Q: A tyrosine with several phenylalanines nearby marks this site on NusB, a transcription antitermination protein from an unclassified Veillonella.

The target sequence is: MNHRRLARVFAFETIYADTFSGDVIEEAVLDTTNMQGKANQFAEQLIVGVRNEKEQLDAALQEFSPKRKMERFPKVELTILRMAAWELLHPQEDTPAKVVINEAVLLAKEFGGETSYKYINAILHNLAASRQ

The starting minibinder, 64 residues long, is: SAEERERMYEEGLGRYFYAKRKIRKYKRIRRQNGGRLTPENQAMLEEYQRIKAEAKQFFRDLAQ

The predicted pose of the binder on its target:
């Protein structure tokens, strides 16, 4: 299976749960024992990175959402946008921006509103393009 | 309303993921303690398992 995809799902669940009730990240880090090696490290980096860089991530995303403030996005979609923005701002050598965006679209299709993947795709493509 | 349904979905998803995390915590404690939990921790595990199941059914109902 795709260990990075599983790690992204785990990170999404953790970051989202933490915004709902703010006591889950430390337990989630302890529970990464079901992931191995680089996937475990990736999930932890993503979770901690999003929490620590929330303001910077929102600022980067906001440039490509001129009509809607970041705090007005639904919580699922906002979490997905922040996770993907973190990956785009911290590129991994074996993870092209296109893969990051596709994974965000898949999360949006699974957990988000029926059509929210469309604006997530557009915002993230613009962010990725601005990094070139 | 669409806004009310969205808020209910968000809260249900939050409860689901939170319960999921708590279940993993107590299962980890059980593994580390020879397959046993205190009666208090066993009750907590069972409560979070119930919450998770209720939240999961709630999602199915909202999706229809």
């Amino acid at each position: 299976m795709n260990h990075r995809r599983l790690a992204r799902v785990f990170a999404f669940e953790t970051i989202y749960a933490d915004t709902f009730s703010g006591d889950v990240i430390e337990e989630a880090v302890l529970d990464t024992t079901n992931m191995q090696g680089k996937a475990n490290q990736f999930a932890e980096q993503l979770i901690v990175g999003v929490r620590n860089e929330k303001e910077q991530l929102d600022a980067a995303l906001q440039e490509f959402s001129p009509k809607r403030k970041m705090e007005r996005f639904p919580k699922v979609e906002l979490t997905i946008l922040r996770m993907a923005a973190w990956e785009l701002l911290h590129p991994q050598e074996d993870t092209p921006a296109k893969v990051v965006i596709n994974e965000a679209v898949l999360l949006a299709k699974e957990f988000g509103g029926e059509t929210s993947y469309k604006y997530i795709n557009a915002i993230l493509h613009n962010l990725a393009a601005s990094r070139q | 309303s669409a806004e009310e349904r969205e808020r209910m979905y968000e809260e249900g998803l939050g409860r689901y993921f939170y319960a999921k995390r708590k279940i993993r915590k107590y299962k980890r404690i059980r593994r580390q303690n020879g397959g046993r939990l205190t009666p208090e921790n066993q009750a907590m595990l069972e409560e979070y398992q119930r919450i998770k199941a209720e939240a999961k059914q709630f999602f199915r109902d909202l999706a229809q």

How do they meet?

A: The binder's first helix lies across that tyrosine, the target's Y16. All structures here are models of the complex, and all binding outcomes are predictions drawn from them, not measurements. Each trial makes replacements in the baseline, the best binder so far.

Q: What do R15M and R28K do in trial 1?

A: Binder R15 rests on target F20, while R28 touches target L30 and forms a salt bridge with D31. The pair is predicted to be severely damaging. No reliable complex emerges, so the contacts cannot show which replacement is responsible.

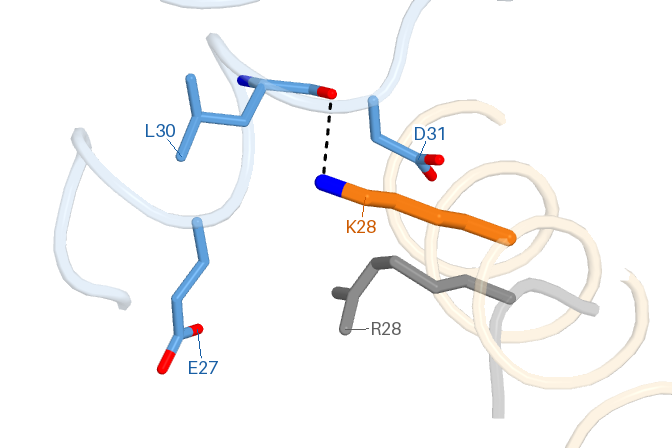
R28K beside target E27, L30 and D31, with the old side chain gray, the new one orange and target residues blue. Throughout, dashed lines are the polar contacts of just the one model drawn; the text follows the consensus of the predictions, so the two can differ.

Q: And E10V in trial 2?

A: Binder E10 lies against target K75 and hydrogen-bonds to its backbone, while its own backbone bonds to target Y16. The variant is predicted to bind far more weakly. Its placement is uncertain, perhaps because valine's short, nonpolar side chain cannot make the bond to K75.

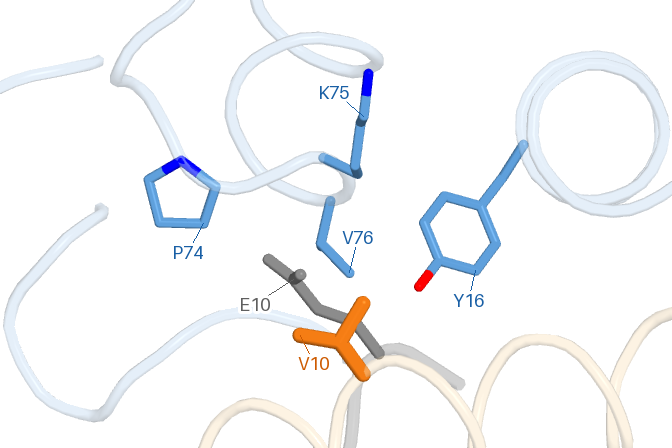
E10V with target Y16, P74, K75 and V76.

Q: Trial 3 is R21L. What happens?

A: Binder R21 sits against target F10, V24 and A28. The replacement is predicted to boost binding greatly, and it enters the baseline. L21 contacts target F10, T14 and V24, and the salt bridge to target E27 from binder K22 gives way to one from R28. This largely nonpolar patch probably suits leucine because covering arginine's charge costs favorable interactions with water.

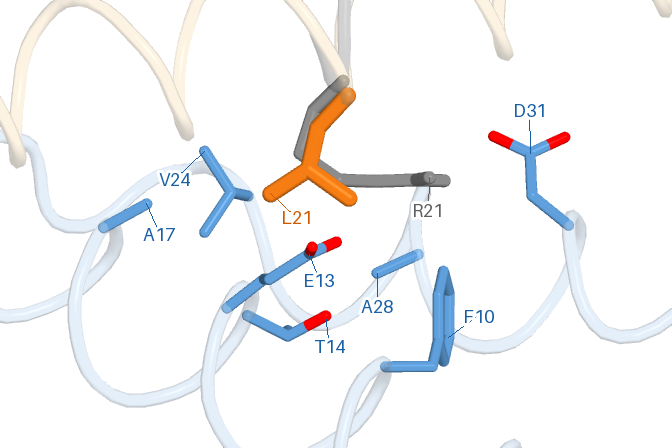
R21L among target F10, T14, V24 and A28.

Q: What about N41D and D61E in trial 4?

A: Both positions are on the binder's second helix, without lasting target contact. Predicted binding is essentially unchanged, so neither is kept. The new side chains also stay clear of the target.

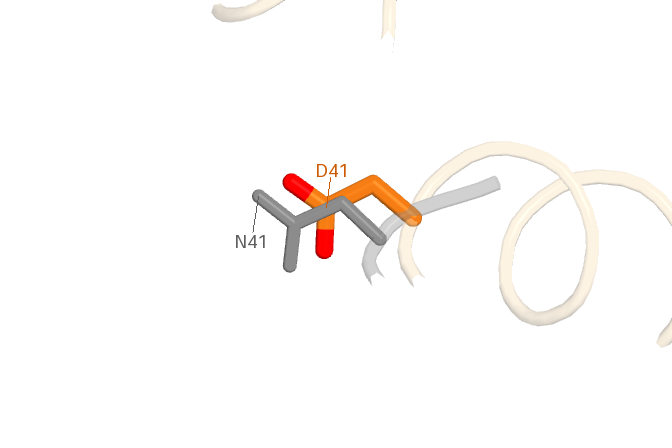
N41D, with no target residue near enough to draw.

Q: How does trial 5, E10I with R31Y, fare?

A: Binder E10 holds target Y16 and K75, whereas R31 only grazes target T33. The variant is far inferior by the score and has no dependable docked position. Isoleucine is branched and nonpolar like valine, which makes E10I the likelier cause, though R31Y may contribute.

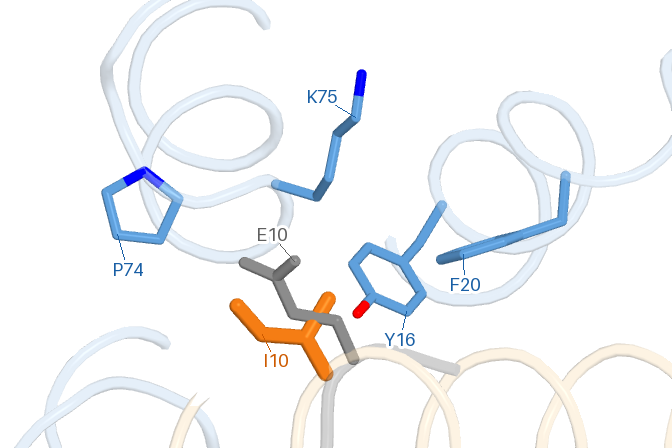
E10I with target Y16, F20, P74 and K75.

Q: And when trial 6 pairs R31Y with L13A?

A: Binder L13 leans on target Y16, with R31 again at the fringe. The predicted effect is strongly negative, and the complex is poorly defined. Alanine may leave the tyrosine uncovered, but the two effects cannot be separated.

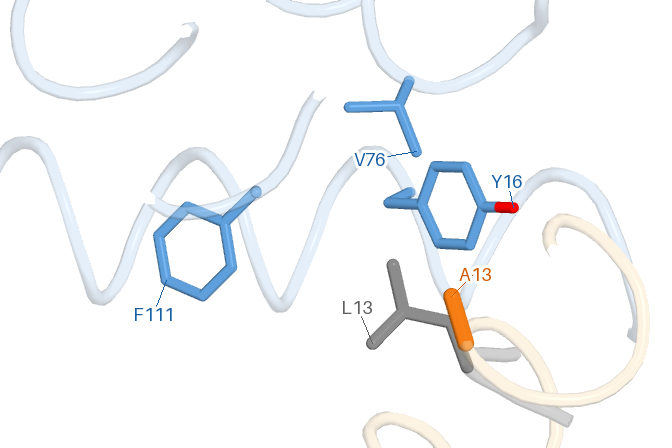
L13A near target Y16, V76 and F111.

Q: What does F17I do in trial 7?

A: Binder F17 nestles among target F12, E13, Y16 and F111. Isoleucine is predicted to diminish binding sharply. It keeps E13 and Y16 but loses both phenylalanines, and among other shifts, binder Y18 and L21 leave target V24. Hydrophobicity alone seems insufficient without the ring's reach and flat shape.

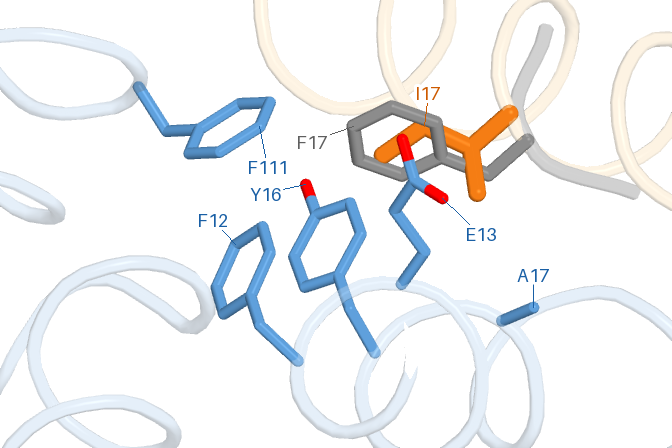
F17I among target F12, E13, Y16 and F111.

Q: Trial 8 reverses a charge with R60E. What follows?

A: Binder R60, on the second helix, has no regular partner on the target. The replacement is predicted to be tolerated, with no real gain, and is not kept. Glutamate finds no partner either.

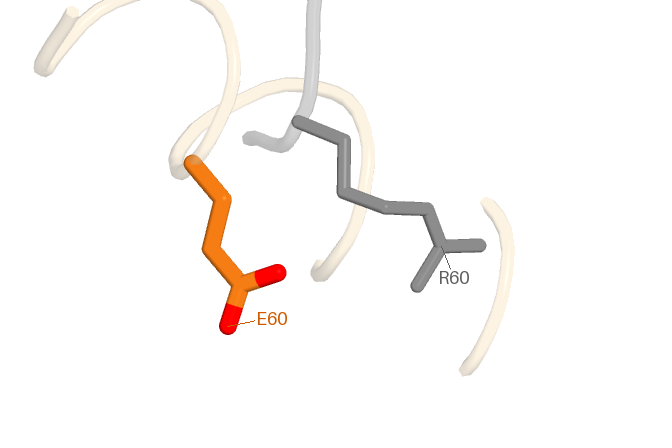
R60E, with no target residue in drawing range.

Q: What of F17K with Y18S in trial 9?

A: Binder F17 occupies the aromatic cluster, while Y18 touches target S21 and V24 and hydrogen-bonds to D23. This variant is predicted to bind much more weakly. No trustworthy arrangement appears, plausibly because two rings are gone and a charge faces the cluster.

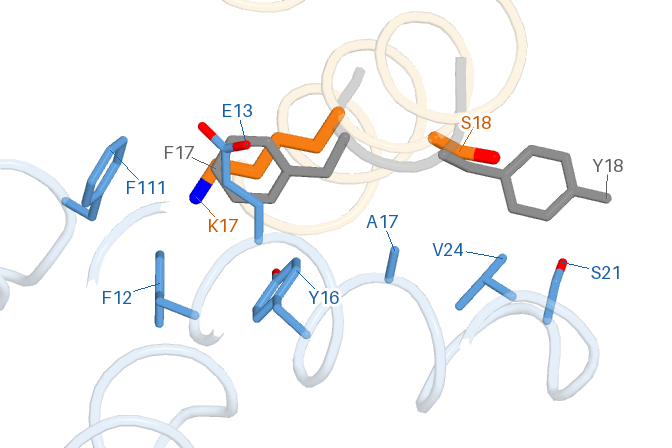
F17K and Y18S laid onto the baseline's pose, with target F12, Y16, S21, V24 and F111.

Q: And L21K with K22S in trial 10?

A: Binder L21 covers target F10, T14 and V24, while K22 just brushes target D23. By the score, the pair is far inferior, and its binding position is unresolved. Returning a positive charge to position 21 is the likely problem, given the comparison with arginine, although K22S is not tested alone.

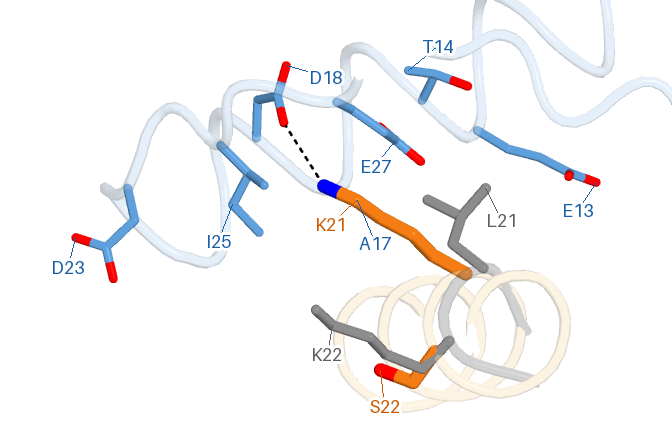
L21K and K22S near target T14, A17, D23 and E27.

Q: Trial 11 combines L13M and G14F. How does that go?

A: Binder L13 meets target Y16, and G14 lightly skims target Y16, A17 and F20. The combination is predicted to be very damaging. Yet M13 reaches target F12, Y16, V76 and F111, and F14 presses on A17, F20 and S21. These richer contacts do not explain the loss, though bulk at position 14 might hinder the helix from seating.

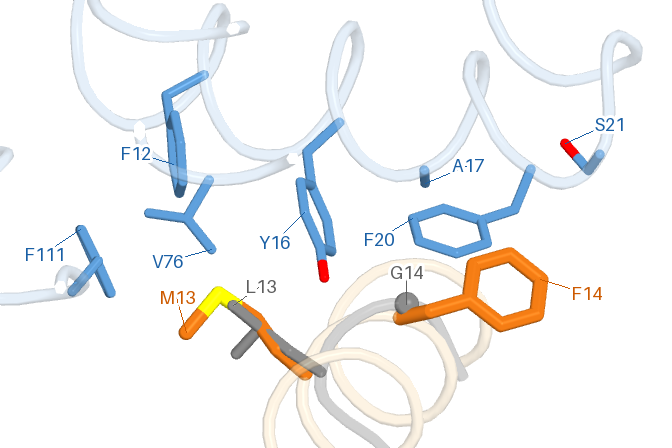
L13M and G14F with target F12, Y16, F20, V76 and F111.

Q: What about L13Y alone in trial 12?

A: Here the binder leucine lying on target Y16 becomes a tyrosine itself. The predicted effect is large and negative. No convincing complex forms, suggesting that a rigid ring with a polar tip fits this space poorly.

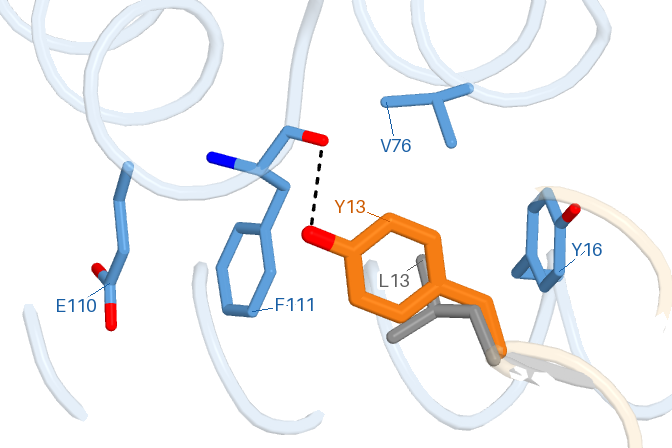
L13Y near target Y16, V76, E110 and F111.

Q: How do F17T and R24A fare in trial 13?

A: Binder F17 contacts target F12, E13, Y16 and F111, and R24 lies on target F10. Together the replacements are predicted to diminish binding greatly. T17 retains only target E13, and A24 scarcely reaches target D31. Binder Y9 and L13 gain packing on target F111 and F12 respectively, apparently too little to compensate. This fits a need for the ring, though R24A may also matter.

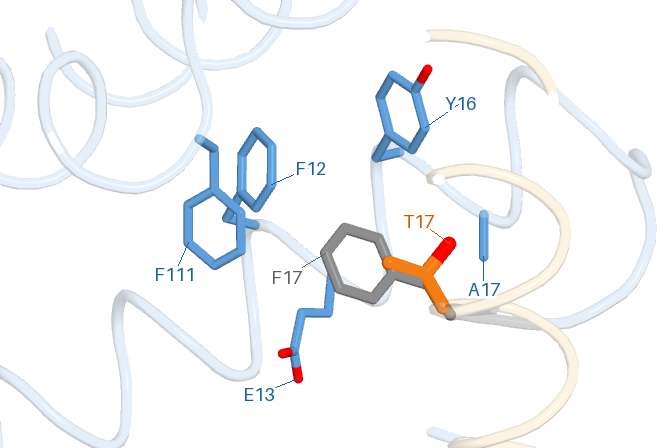
F17T among target F12, E13, Y16 and F111.

Q: Trial 14 brings E6L and F59L. What happens?

A: Binder E6 rests on P74 in a target loop, while F59, on the second helix, makes no sustained target contact. The variant is predicted to bind more tightly and becomes the baseline. L6 still meets P74, and L59 stays off the interface. Leucine plausibly suits proline's nonpolar ring better than glutamate does, but neither replacement can be credited alone.

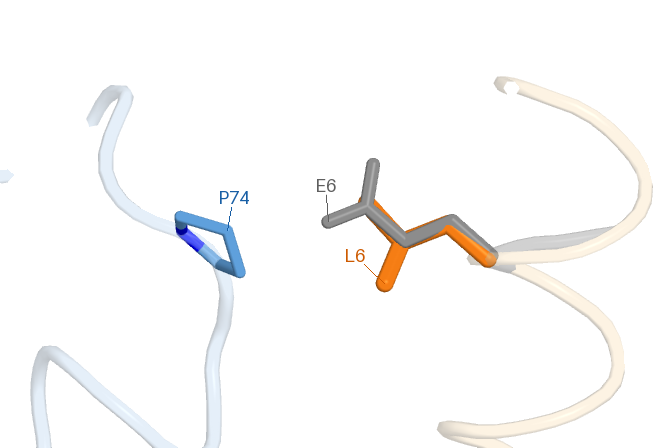
E6L beside target P74.

Q: And E10S with R24H in trial 15?

A: Binder E10 engages target Y16 and K75, and R24 covers target F10. The result is inferior by the score. S10 keeps the backbone bond to Y16 but loses K75, while H24 leaves F10 and only grazes target D31. Either loss could account for the decline.

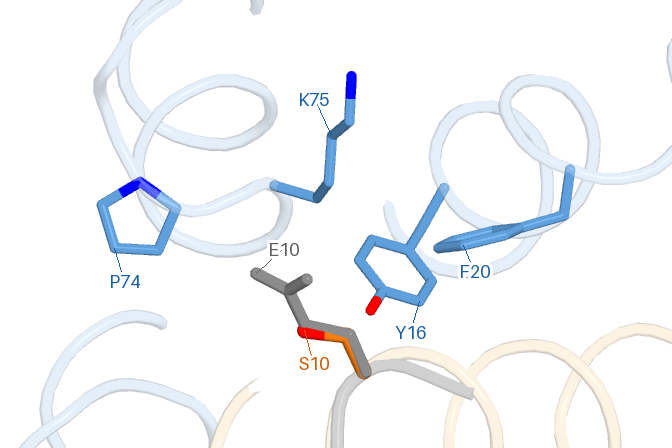
E10S with target Y16, F20, P74 and K75.

Q: What does E10Q do in trial 16?

A: It swaps acid for amide in the binder residue bonded to target Y16 and K75. The predicted effect is negative. Glutamine preserves both hydrogen bonds and the packing, so the missing negative charge beside the target lysine is a plausible cause. Valine, isoleucine and serine lack that charge too.

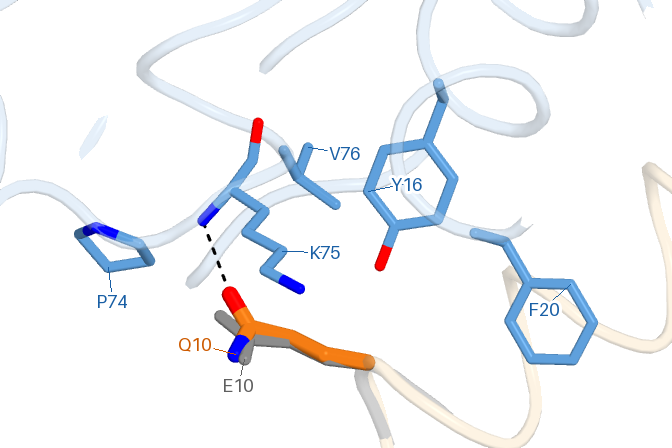
E10Q with target Y16, P74, K75 and V76.

Q: What about G14M in trial 17?

A: Binder G14 makes only glancing contact with target Y16 and F20. With methionine, the design is predicted to bind far more weakly, even though M14 lies against F20. As with G14F, a side chain may take up room the helix needs for a close approach.

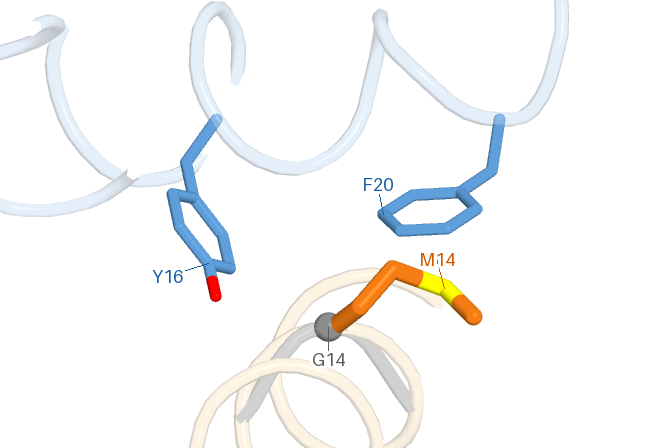
G14M beside target Y16 and F20.

Q: Trial 18 applies R60E to the current baseline. How does it compare?

A: Binder R60 still lacks a steady target contact. The predicted effect is neutral, and the baseline stands. E60 likewise stays outside the interface.

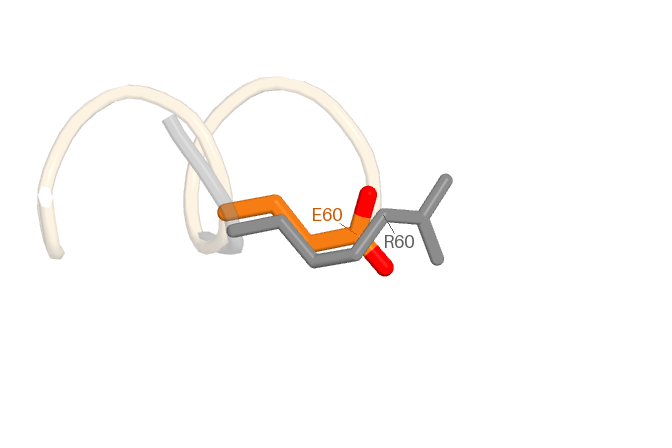
R60E, with no target residue close enough to show.

Q: Which design is best overall?

A: The one carrying R21L, E6L and F59L. It is far superior to the start by the score, and its interface is modeled with confidence.

Its sequence is: SAEERLRMYEEGLGRYFYAKLKIRKYKRIRRQNGGRLTPENQAMLEEYQRIKAEAKQFLRDLAQ

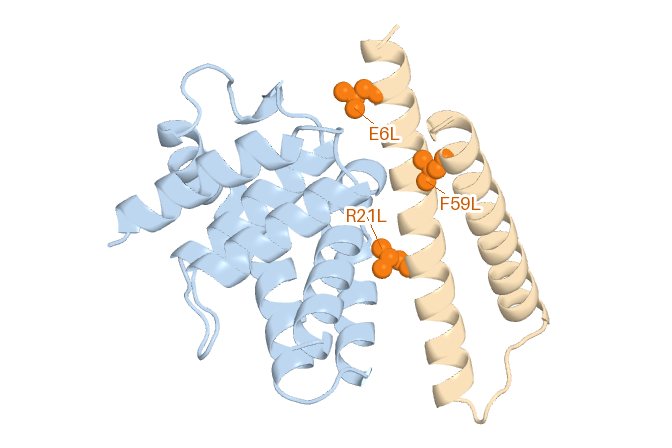
The whole final complex, target pale blue and binder pale orange, with E6L, R21L and F59L as orange spheres.

Q: What does this target want from a binder?

A: The predictions favor a helix with a nonpolar center: phenylalanine at 17 for target F12, Y16 and F111, leucine at 13 for target Y16 and F111, and leucine at 21 for target F10, T14 and V24. They also favor glycine at 14, probably for clearance, and glutamate at 10 against target K75. Leucine at 6, on target P74, may help, though its evidence is shared with F59L.

Around that center, the model places binder Y9 on target F111, Y18 on target S21 and V24, and R24 on target F10. Binder K20 forms a salt bridge with target E13, and R28 with target E27 and D31. None of these supporting positions is tested alone.

The predictions argue against a positive charge at 21, losing the ring at 17, bulk at 14, tyrosine at 13 and a neutral residue at 10, even where contacts are kept or added. The polar replacements tried on the second helix make little predicted difference.